User: An aspartate on one helix of my target sits between tyrosines of a starting nanobody, hydrogen-bonded to each. The target is a DUF1488 domain-containing protein from Burkholderiales.

Target sequence: MSNPPFFHDASGSVRFSVMVGGHPVAASIRRETLLYRFHTSENADPLETFGLHVEEIDAAVLRRLACGSPAPVMLREYDLAVAS

Starting nanobody: QVQLQESGGGLVMTGGSLRLSCAVSGRTDDLYAVAWFRQAPGKEREFVSGMNLNYGFTYSADSVKDRFTISRDKTKNTVYLQMNSLKPEDTAVYYCAAKLFTISMRRYDPNEYDYWGQGTQVTVSS

A model of the two together, with the target as the first chain:
Amino acid sequence: MSNPPFFHDASGSVRFSVMVGGHPVAASIRRETLLYRFHTSENADPLETFGLHVEEIDAAVLRRLACGSPAPVMLREYDLAVAS
Amino acid sequence: QVQLQESGGGLVMTGGSLRLSCAVSGRTDDLYAVAWFRQAPGKEREFVSGMNLNYGFTYSADSVKDRFTISRDKTKNTVYLQMNSLKPEDTAVYYCAAKLFTISMRRYDPNEYDYWGQGTQVTVSS
Repeated sequence: MSNPPFFHDASGSVRFSVMVGGHPVAASIRRETLLYRFHTSENADPLETFGLHVEEIDAAVLRRLACGSPAPVMLREYDLAVAS
Repeated sequence: QVQLQESGGGLVMTGGSLRLSCAVSGRTDDLYAVAWFRQAPGKEREFVSGMNLNYGFTYSADSVKDRFTISRDKTKNTVYLQMNSLKPEDTAVYYCAAKLFTISMRRYDPNEYDYWGQGTQVTVSS
């Protein structure tokens, strides 16, 4: 499909793409955001945490795009705090 | 527009194994996930195992996660459920289901799935 998700050391983030209308939209989520939202340990693998929660994470990207945020969408804890 | 067809069900003894197949055809480009559900007599349909088609990640219900494995053969457009160490409580009709992406985050909820197969019976005897 698009590039697979990966952990980007310099930014401390998982980088990924969300398919919107057949087009990949770049996005990222920081390790600390994953830890905060999903209550994981500091030693947890951020790619594993990402994989367990991809539906919620993709949905947050789409909500940000619907509100007019440009790509790449850099998710924050607030973007995931909404009860879903 | 999407058709799902299960196969591979049958009668098996406790401790045995079965592999279910779900052939996926039609307009499959928009599918976000495929999952297996099951329904025993008198019970509600429950989630068994699923796969995110965008990223390839898999997930399973706690009751089966060390015994059941979901996999995919992209060349055949087929999703499999390998069921090992079967128990009588695994007896049910097994359904393959597929969903389009929605804002909903409820991967375990059958109401989130847009397309369903007709089901295949699995019976585990003692």

How do they fit together?

Reply: That is the target's Asp58, held by the binder's Tyr32 in CDR1 and Tyr55 in CDR2, numbering sequentially along each chain. CDR2 also covers a hydrophobic patch of target Pro5, Phe16, Phe50 and Val54, while CDR3 lies along the helix. All structures and binding effects here are computed, not measured, and may be mistaken.

User: The first step makes the binder replacements F57L/F101Y/T102S/R106H. Phe57 rests on target Pro5, Phe50, Gly51 and Val54, and CDR3's Phe101 on Asp58, Ala59 and Leu62. Thr102 and Arg106 have no steady partners. What happens?

Reply: The modelled interface improves, and this becomes the current lead. Leu57 keeps only Gly51, while Tyr101 moves to the target's Val18 and Met19. Ser102 grazes the helix, His106 stays free, and Tyr32 gains a hydrogen bond to target Val54's backbone. Reaching the strand may help, but no replacement is isolated.

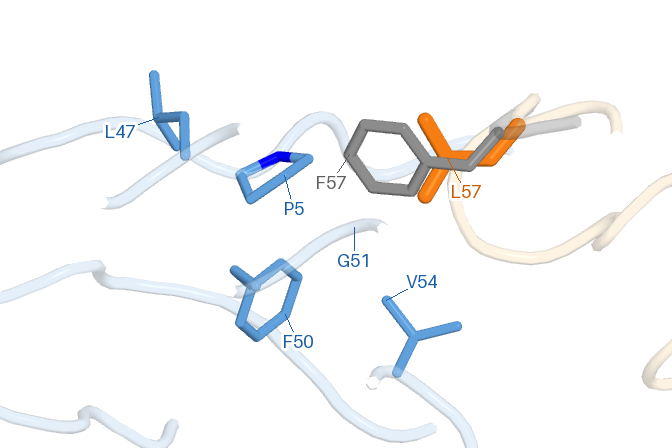
F57L near target Pro5, Phe50, Gly51 and Val54, with the old side chain gray, the new one orange and target residues blue. Here and below, any dashes link polar atoms that lie close in one sampled model; the description keeps to bonds found in a majority of the models.

User: What about N52R/Y55I in CDR2? Asn52 brushes target Val54 and Glu55. Tyr55 fills the hydrophobic patch and hydrogen-bonds to Asp58 and Ser17's backbone.

Reply: This is predicted to be very damaging, leaving no reliable binding mode. Isoleucine cannot make the tyrosine's hydrogen bonds, and arginine may crowd the helix. Either could be responsible.

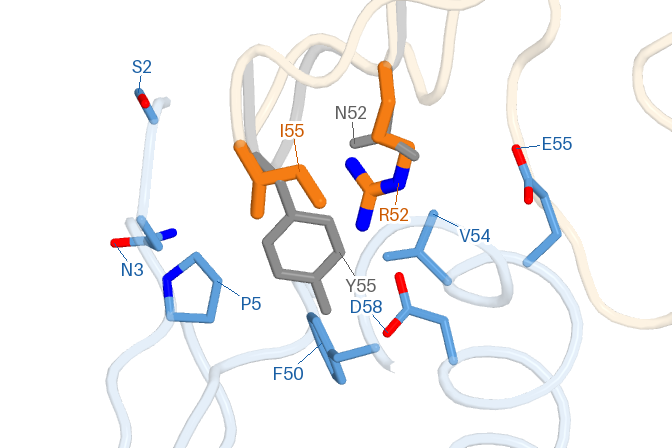
N52R/Y55I laid onto the earlier design's pose, near target Pro5, Phe50, Val54 and Asp58.

User: And L53P/Y101S? Leu53 skims the target's Met1 and Ser2, and Tyr101 lies against Val18 and Met19.

Reply: The pair is predicted to destabilize the complex severely, and the binder's position becomes uncertain. Serine probably leaves the strand uncovered, while proline may distort CDR2.

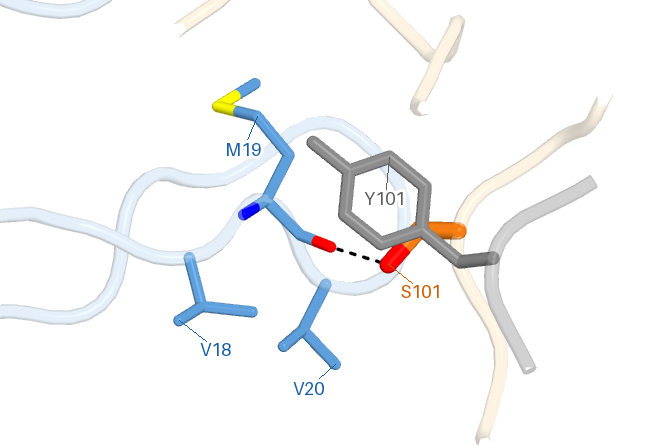
Y101S beside target Val18, Met19 and Val20.

User: Next is N54S/Y101L/I103T/R107Y. Asn54 hydrogen-bonds to the backbone of target Asn3 and Ser17, and Tyr101 covers Val18 and Met19. Ile103 grazes Ala59 and Arg63, and Arg107 forms a salt bridge with Glu55.

Reply: The modelled interface deteriorates. The binder shifts, and Ser54 and Tyr107 find no steady partners. Leu101 turns to target Asp58 and Leu62, Thr103 meets Leu62 and Arg63, and Tyr55 leaves Pro5 and Phe16. The new contacts apparently do not repay those lost.

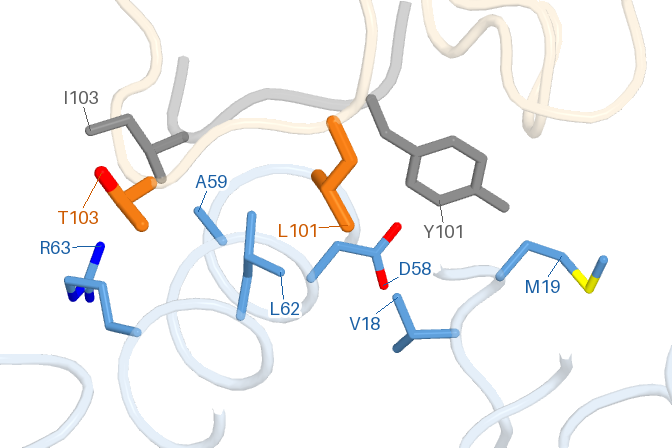
Y101L/I103T among target Val18, Met19, Asp58, Leu62 and Arg63.

User: How does Y55H/Y59R fare? Tyr55 still occupies the hydrophobic patch, bonded to target Asp58 and Ser17, while CDR2's Tyr59 only brushes Glu55.

Reply: It is predicted to be highly advantageous and becomes the current lead. His55 keeps target Pro5, Phe16, Val54 and the hydrogen bond to Asp58. Arg59 bonds to Leu52's backbone and pairs with Glu55. The binder's Asn54 gains hydrogen bonds to Ser2 and Met19, and Tyr101 reaches Leu62. A smaller polar ring may let CDR2 settle closer, and arginine suits the acidic helix, but their shares cannot be separated.

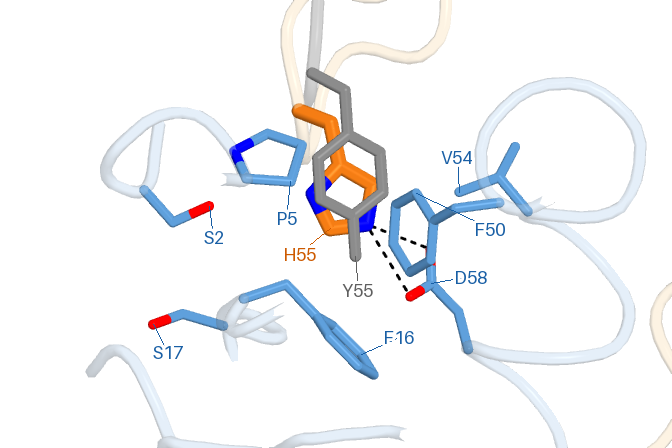
Y55H amid target Pro5, Phe16, Ser17, Val54 and Asp58.

User: What of N54L/Y108F? Asn54 now hydrogen-bonds to target Ser2 and the backbone of Ser17 and Met19. Tyr108, in CDR3, has only a glancing contact with Glu55.

Reply: The step is predicted to be very harmful. Leu54 leans on target Val18 and Met19 without those hydrogen bonds, Phe108 has no steady partner, and Arg59 loses its salt bridge. The strand's exposed backbone probably prefers an amide to a hydrocarbon.

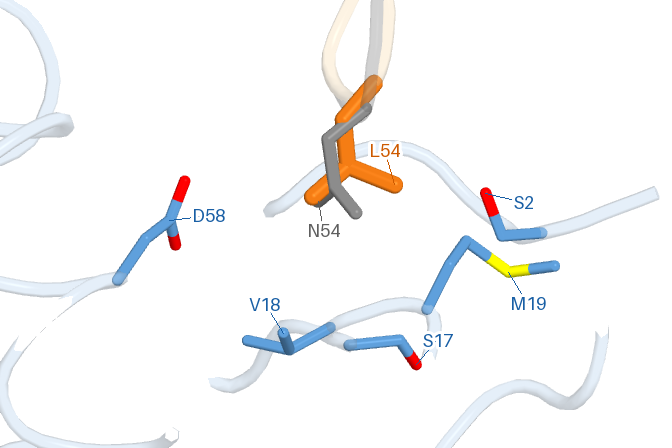
N54L next to target Ser2, Ser17, Val18 and Met19.

User: Consider Y32L/L53F/Y101I/Y108P. Tyr32 bonds to target Asp58 and Val54's backbone, and Tyr101 rests on Val18 and Leu62. Leu53 and Tyr108 just graze Met1 and Glu55, respectively.

Reply: The modelled interface deteriorates sharply, with no dependable pose. Losing Tyr32's hydroxyl is a plausible cause, though the other replacements could contribute.

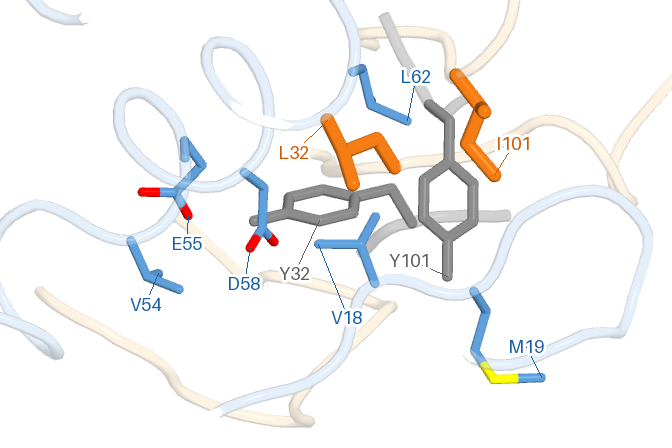
Y32L/Y101I around target Val18, Val54, Asp58 and Leu62.

User: And N54L/G56M? Asn54 has its bonds to target Ser2, Ser17 and Met19, and nearby Gly56 brushes Met1.

Reply: This is predicted to be harmful. The binder shifts, and Leu54 touches Met19 and keeps a backbone bond to Ser2, while Met56 finds no steady partner. Tyr101 gains a bond to Met19's backbone, but Tyr32, Arg59 and Ile103 lose polar contacts with the target. The missing amide is again a suspect, as is lost glycine flexibility.

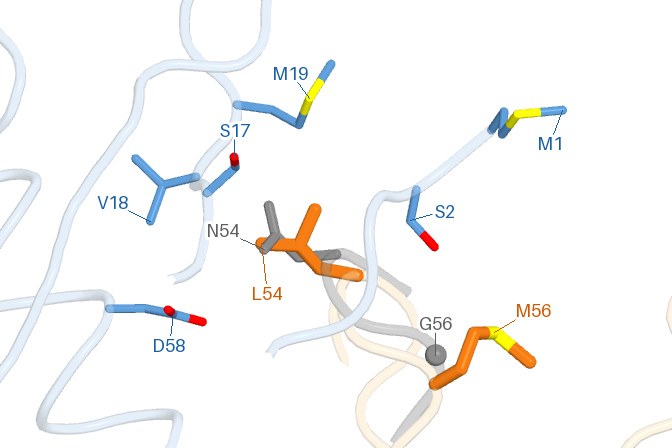
N54L/G56M near target Met1, Ser2, Ser17 and Met19.

User: What does N54D/R59Y do? Asn54 ties into the target's strand, and Arg59 engages Leu52 and Glu55.

Reply: It is predicted to destabilize the complex greatly, and no clear binding mode emerges. Aspartate has asparagine's shape but cannot donate side-chain hydrogen bonds to backbone carbonyls. The pair also makes the binder more negative opposite an acidic helix, which may add to the loss.

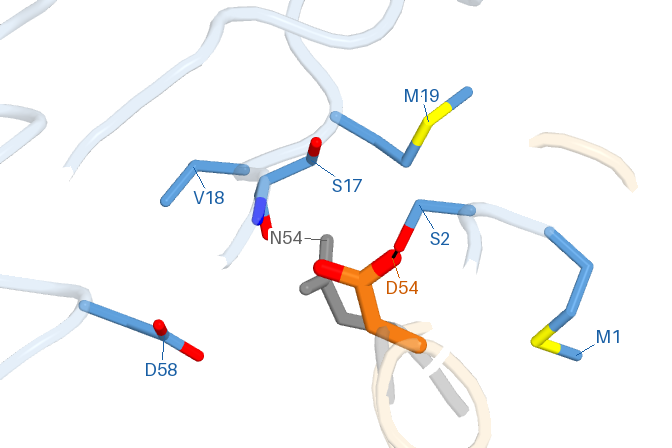
N54D facing target Ser2, Ser17, Met19 and Asp58.

User: What about S102W alone? Ser102 lightly touches target Ala59 and Leu62.

Reply: This single replacement is predicted to be severely damaging, and the binder cannot be placed with confidence. There is probably no room for an indole so close to the helix.

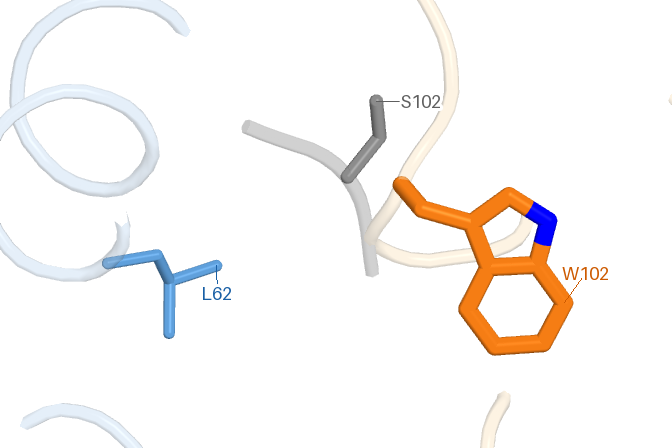
S102W beside target Leu62.

User: And Y108G alone? Tyr108 does no more than brush target Glu55.

Reply: That is predicted to be helpful, and it becomes the current lead. Gly108 has no steady target contact, and Arg59 loses its salt bridge to Glu55 and its packing on Leu52. The contacts do not explain the gain, though glycine might let CDR3 relax.

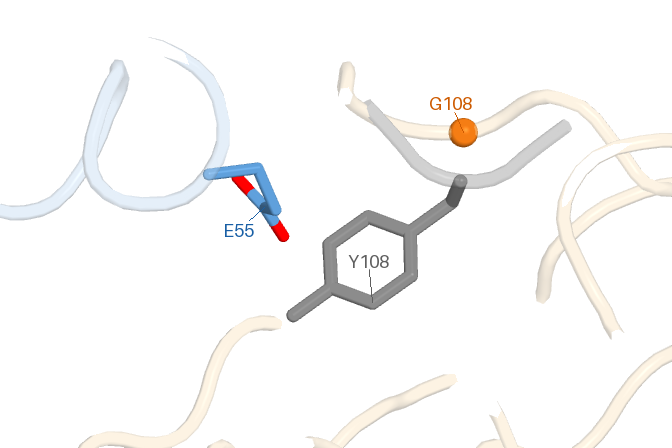
Y108G near target Glu55.

User: Then K99Y/M105I, both in CDR3. Lys99 skims target Glu55, while Met105 stretches over Glu55, Asp58 and Ala59.

Reply: The modelled interface deteriorates greatly. Tyr99 still only skims Glu55, and Ile105 reaches just Glu56. His55 also leaves target Pro5, and Arg107 loses its bond to Leu52's backbone. A branched side chain may follow the helix less well than methionine, and losing lysine's charge could matter too.

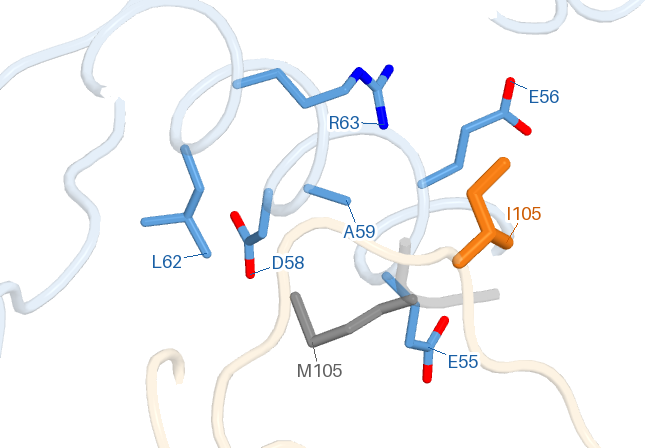
M105I along target Glu55, Glu56, Asp58 and Ala59.

User: How about Y101R/I103P/S104K/R107P? Tyr101 covers target Val18 and Leu62, and Ile103 lies on Leu62 and Arg63, bonding to the latter through its backbone. Ser104 grazes Ala59, and Arg107 bonds to Leu52's backbone.

Reply: The combination is predicted to be very harmful and yields no trustworthy pose. The prolines may reshape CDR3, and arginine seems a poor match for the nonpolar surface under Tyr101.

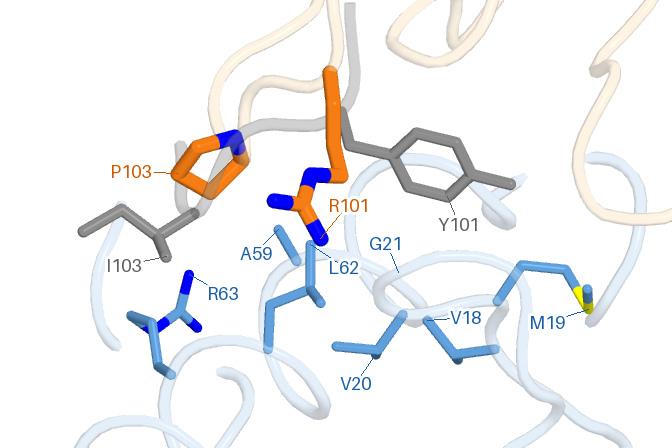
Y101R/I103P near target Val18, Met19, Leu62 and Arg63.

User: What follows from N54Y/L57F? Asn54 bonds to target Ser2, Ser17 and Met19, and Leu57 now rests on Phe50.

Reply: The pair is predicted to destabilize the complex strongly. Tyr54 lies against the same target residues but keeps only a backbone bond to Ser2. Phe57 spreads over Pro5, Phe50 and Gly51. Extra packing apparently cannot replace the hydrogen bonds to the strand.

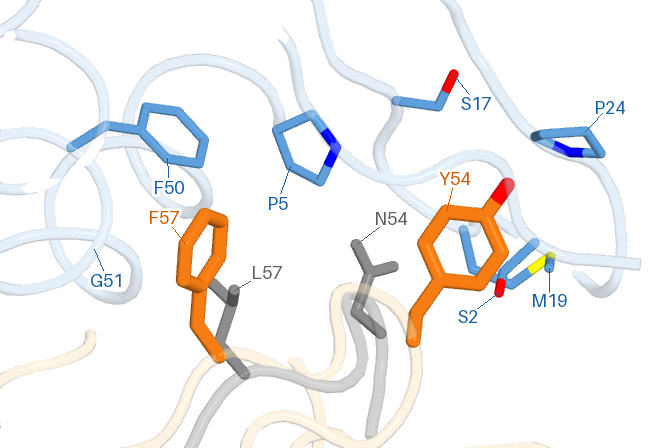
N54Y/L57F among target Ser2, Pro5, Ser17, Met19 and Phe50.

User: And L57F by itself, starting from that same contact with target Phe50?

Reply: It is predicted to be tolerated, with essentially no change, so the current lead keeps leucine. Phe57 covers target Pro5, Phe50, Gly51 and Val54, and Arg107 gains a salt bridge to Glu55, while Tyr32 loses its bond to Val54. This points to N54Y as the main cause of the previous loss.

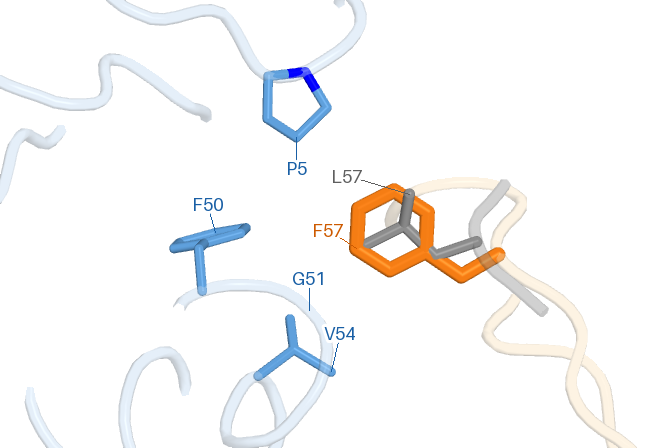
L57F against target Pro5, Phe50, Gly51 and Val54.

User: What about N52T/L53Y/Y101V/S104T? Tyr101 sits on target Val18 and Leu62. The others make faint contacts: Asn52 with Val54 and Asp58, Leu53 with Met1, and Ser104 with Ala59.

Reply: These replacements are predicted to be very damaging. Val101 keeps Leu62 but loses Val18, the threonines only graze the target, and Tyr53 has no steady partner. Valine is probably too short to span strand and helix, although it is not tested alone.

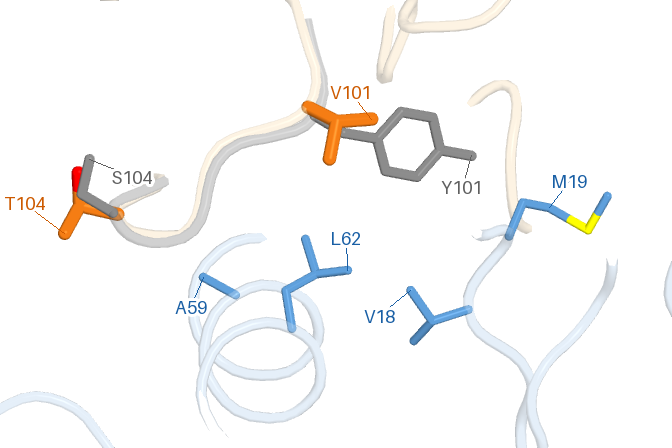
Y101V/S104T near target Val18, Met19, Ala59 and Leu62.

User: Which design comes out best overall?

Reply: The one carrying Y55H/F57L/Y59R/F101Y/T102S/R106H/Y108G. It is predicted to bind far better than the start, with a confidently modelled interface.

Final sequence: QVQLQESGGGLVMTGGSLRLSCAVSGRTDDLYAVAWFRQAPGKEREFVSGMNLNHGLTRSADSVKDRFTISRDKTKNTVYLQMNSLKPEDTAVYYCAAKLYSISMHRGDPNEYDYWGQGTQVTVSS

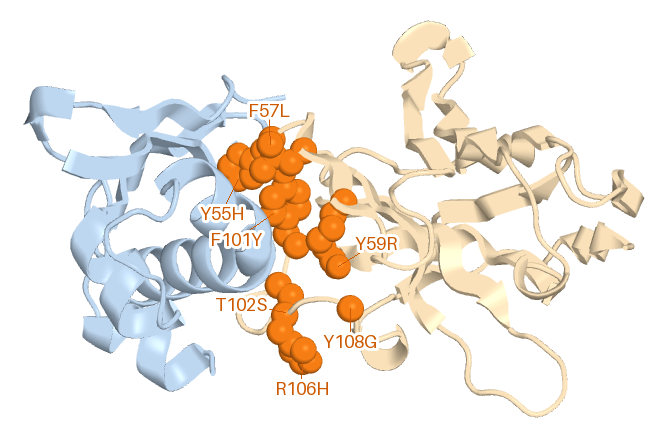
The final complex, with the target pale blue, the binder pale orange and side chains that differ from the start as orange spheres.

User: So what does this target want from a binder?

Reply: The predictions favor hydrogen-bonding rings around the target's Asp58: binder Tyr32, and His55, which also covers the hydrophobic patch. They favor Asn54, whose small amide suits the backbone of target Ser17 and Met19. Position 57 takes leucine or phenylalanine against Phe50.

In CDR3, they favor Tyr101 spanning target Val18 and Leu62, Ile103 against Leu62 and Arg63, and flexible Met105 along the helix. Arginines at 59 and 107 suit the area around Leu52 and Glu55, though a salt bridge there seems dispensable. Position 108 does better with glycine than tyrosine.

The predictions argue against bulk at 102, where tryptophan alone disrupts the modelled complex. More tentatively, because these changes always come with others, they argue against replacing Asn54, trading Tyr32 or Tyr101 for non-aromatic residues, and putting proline in the contacting loops.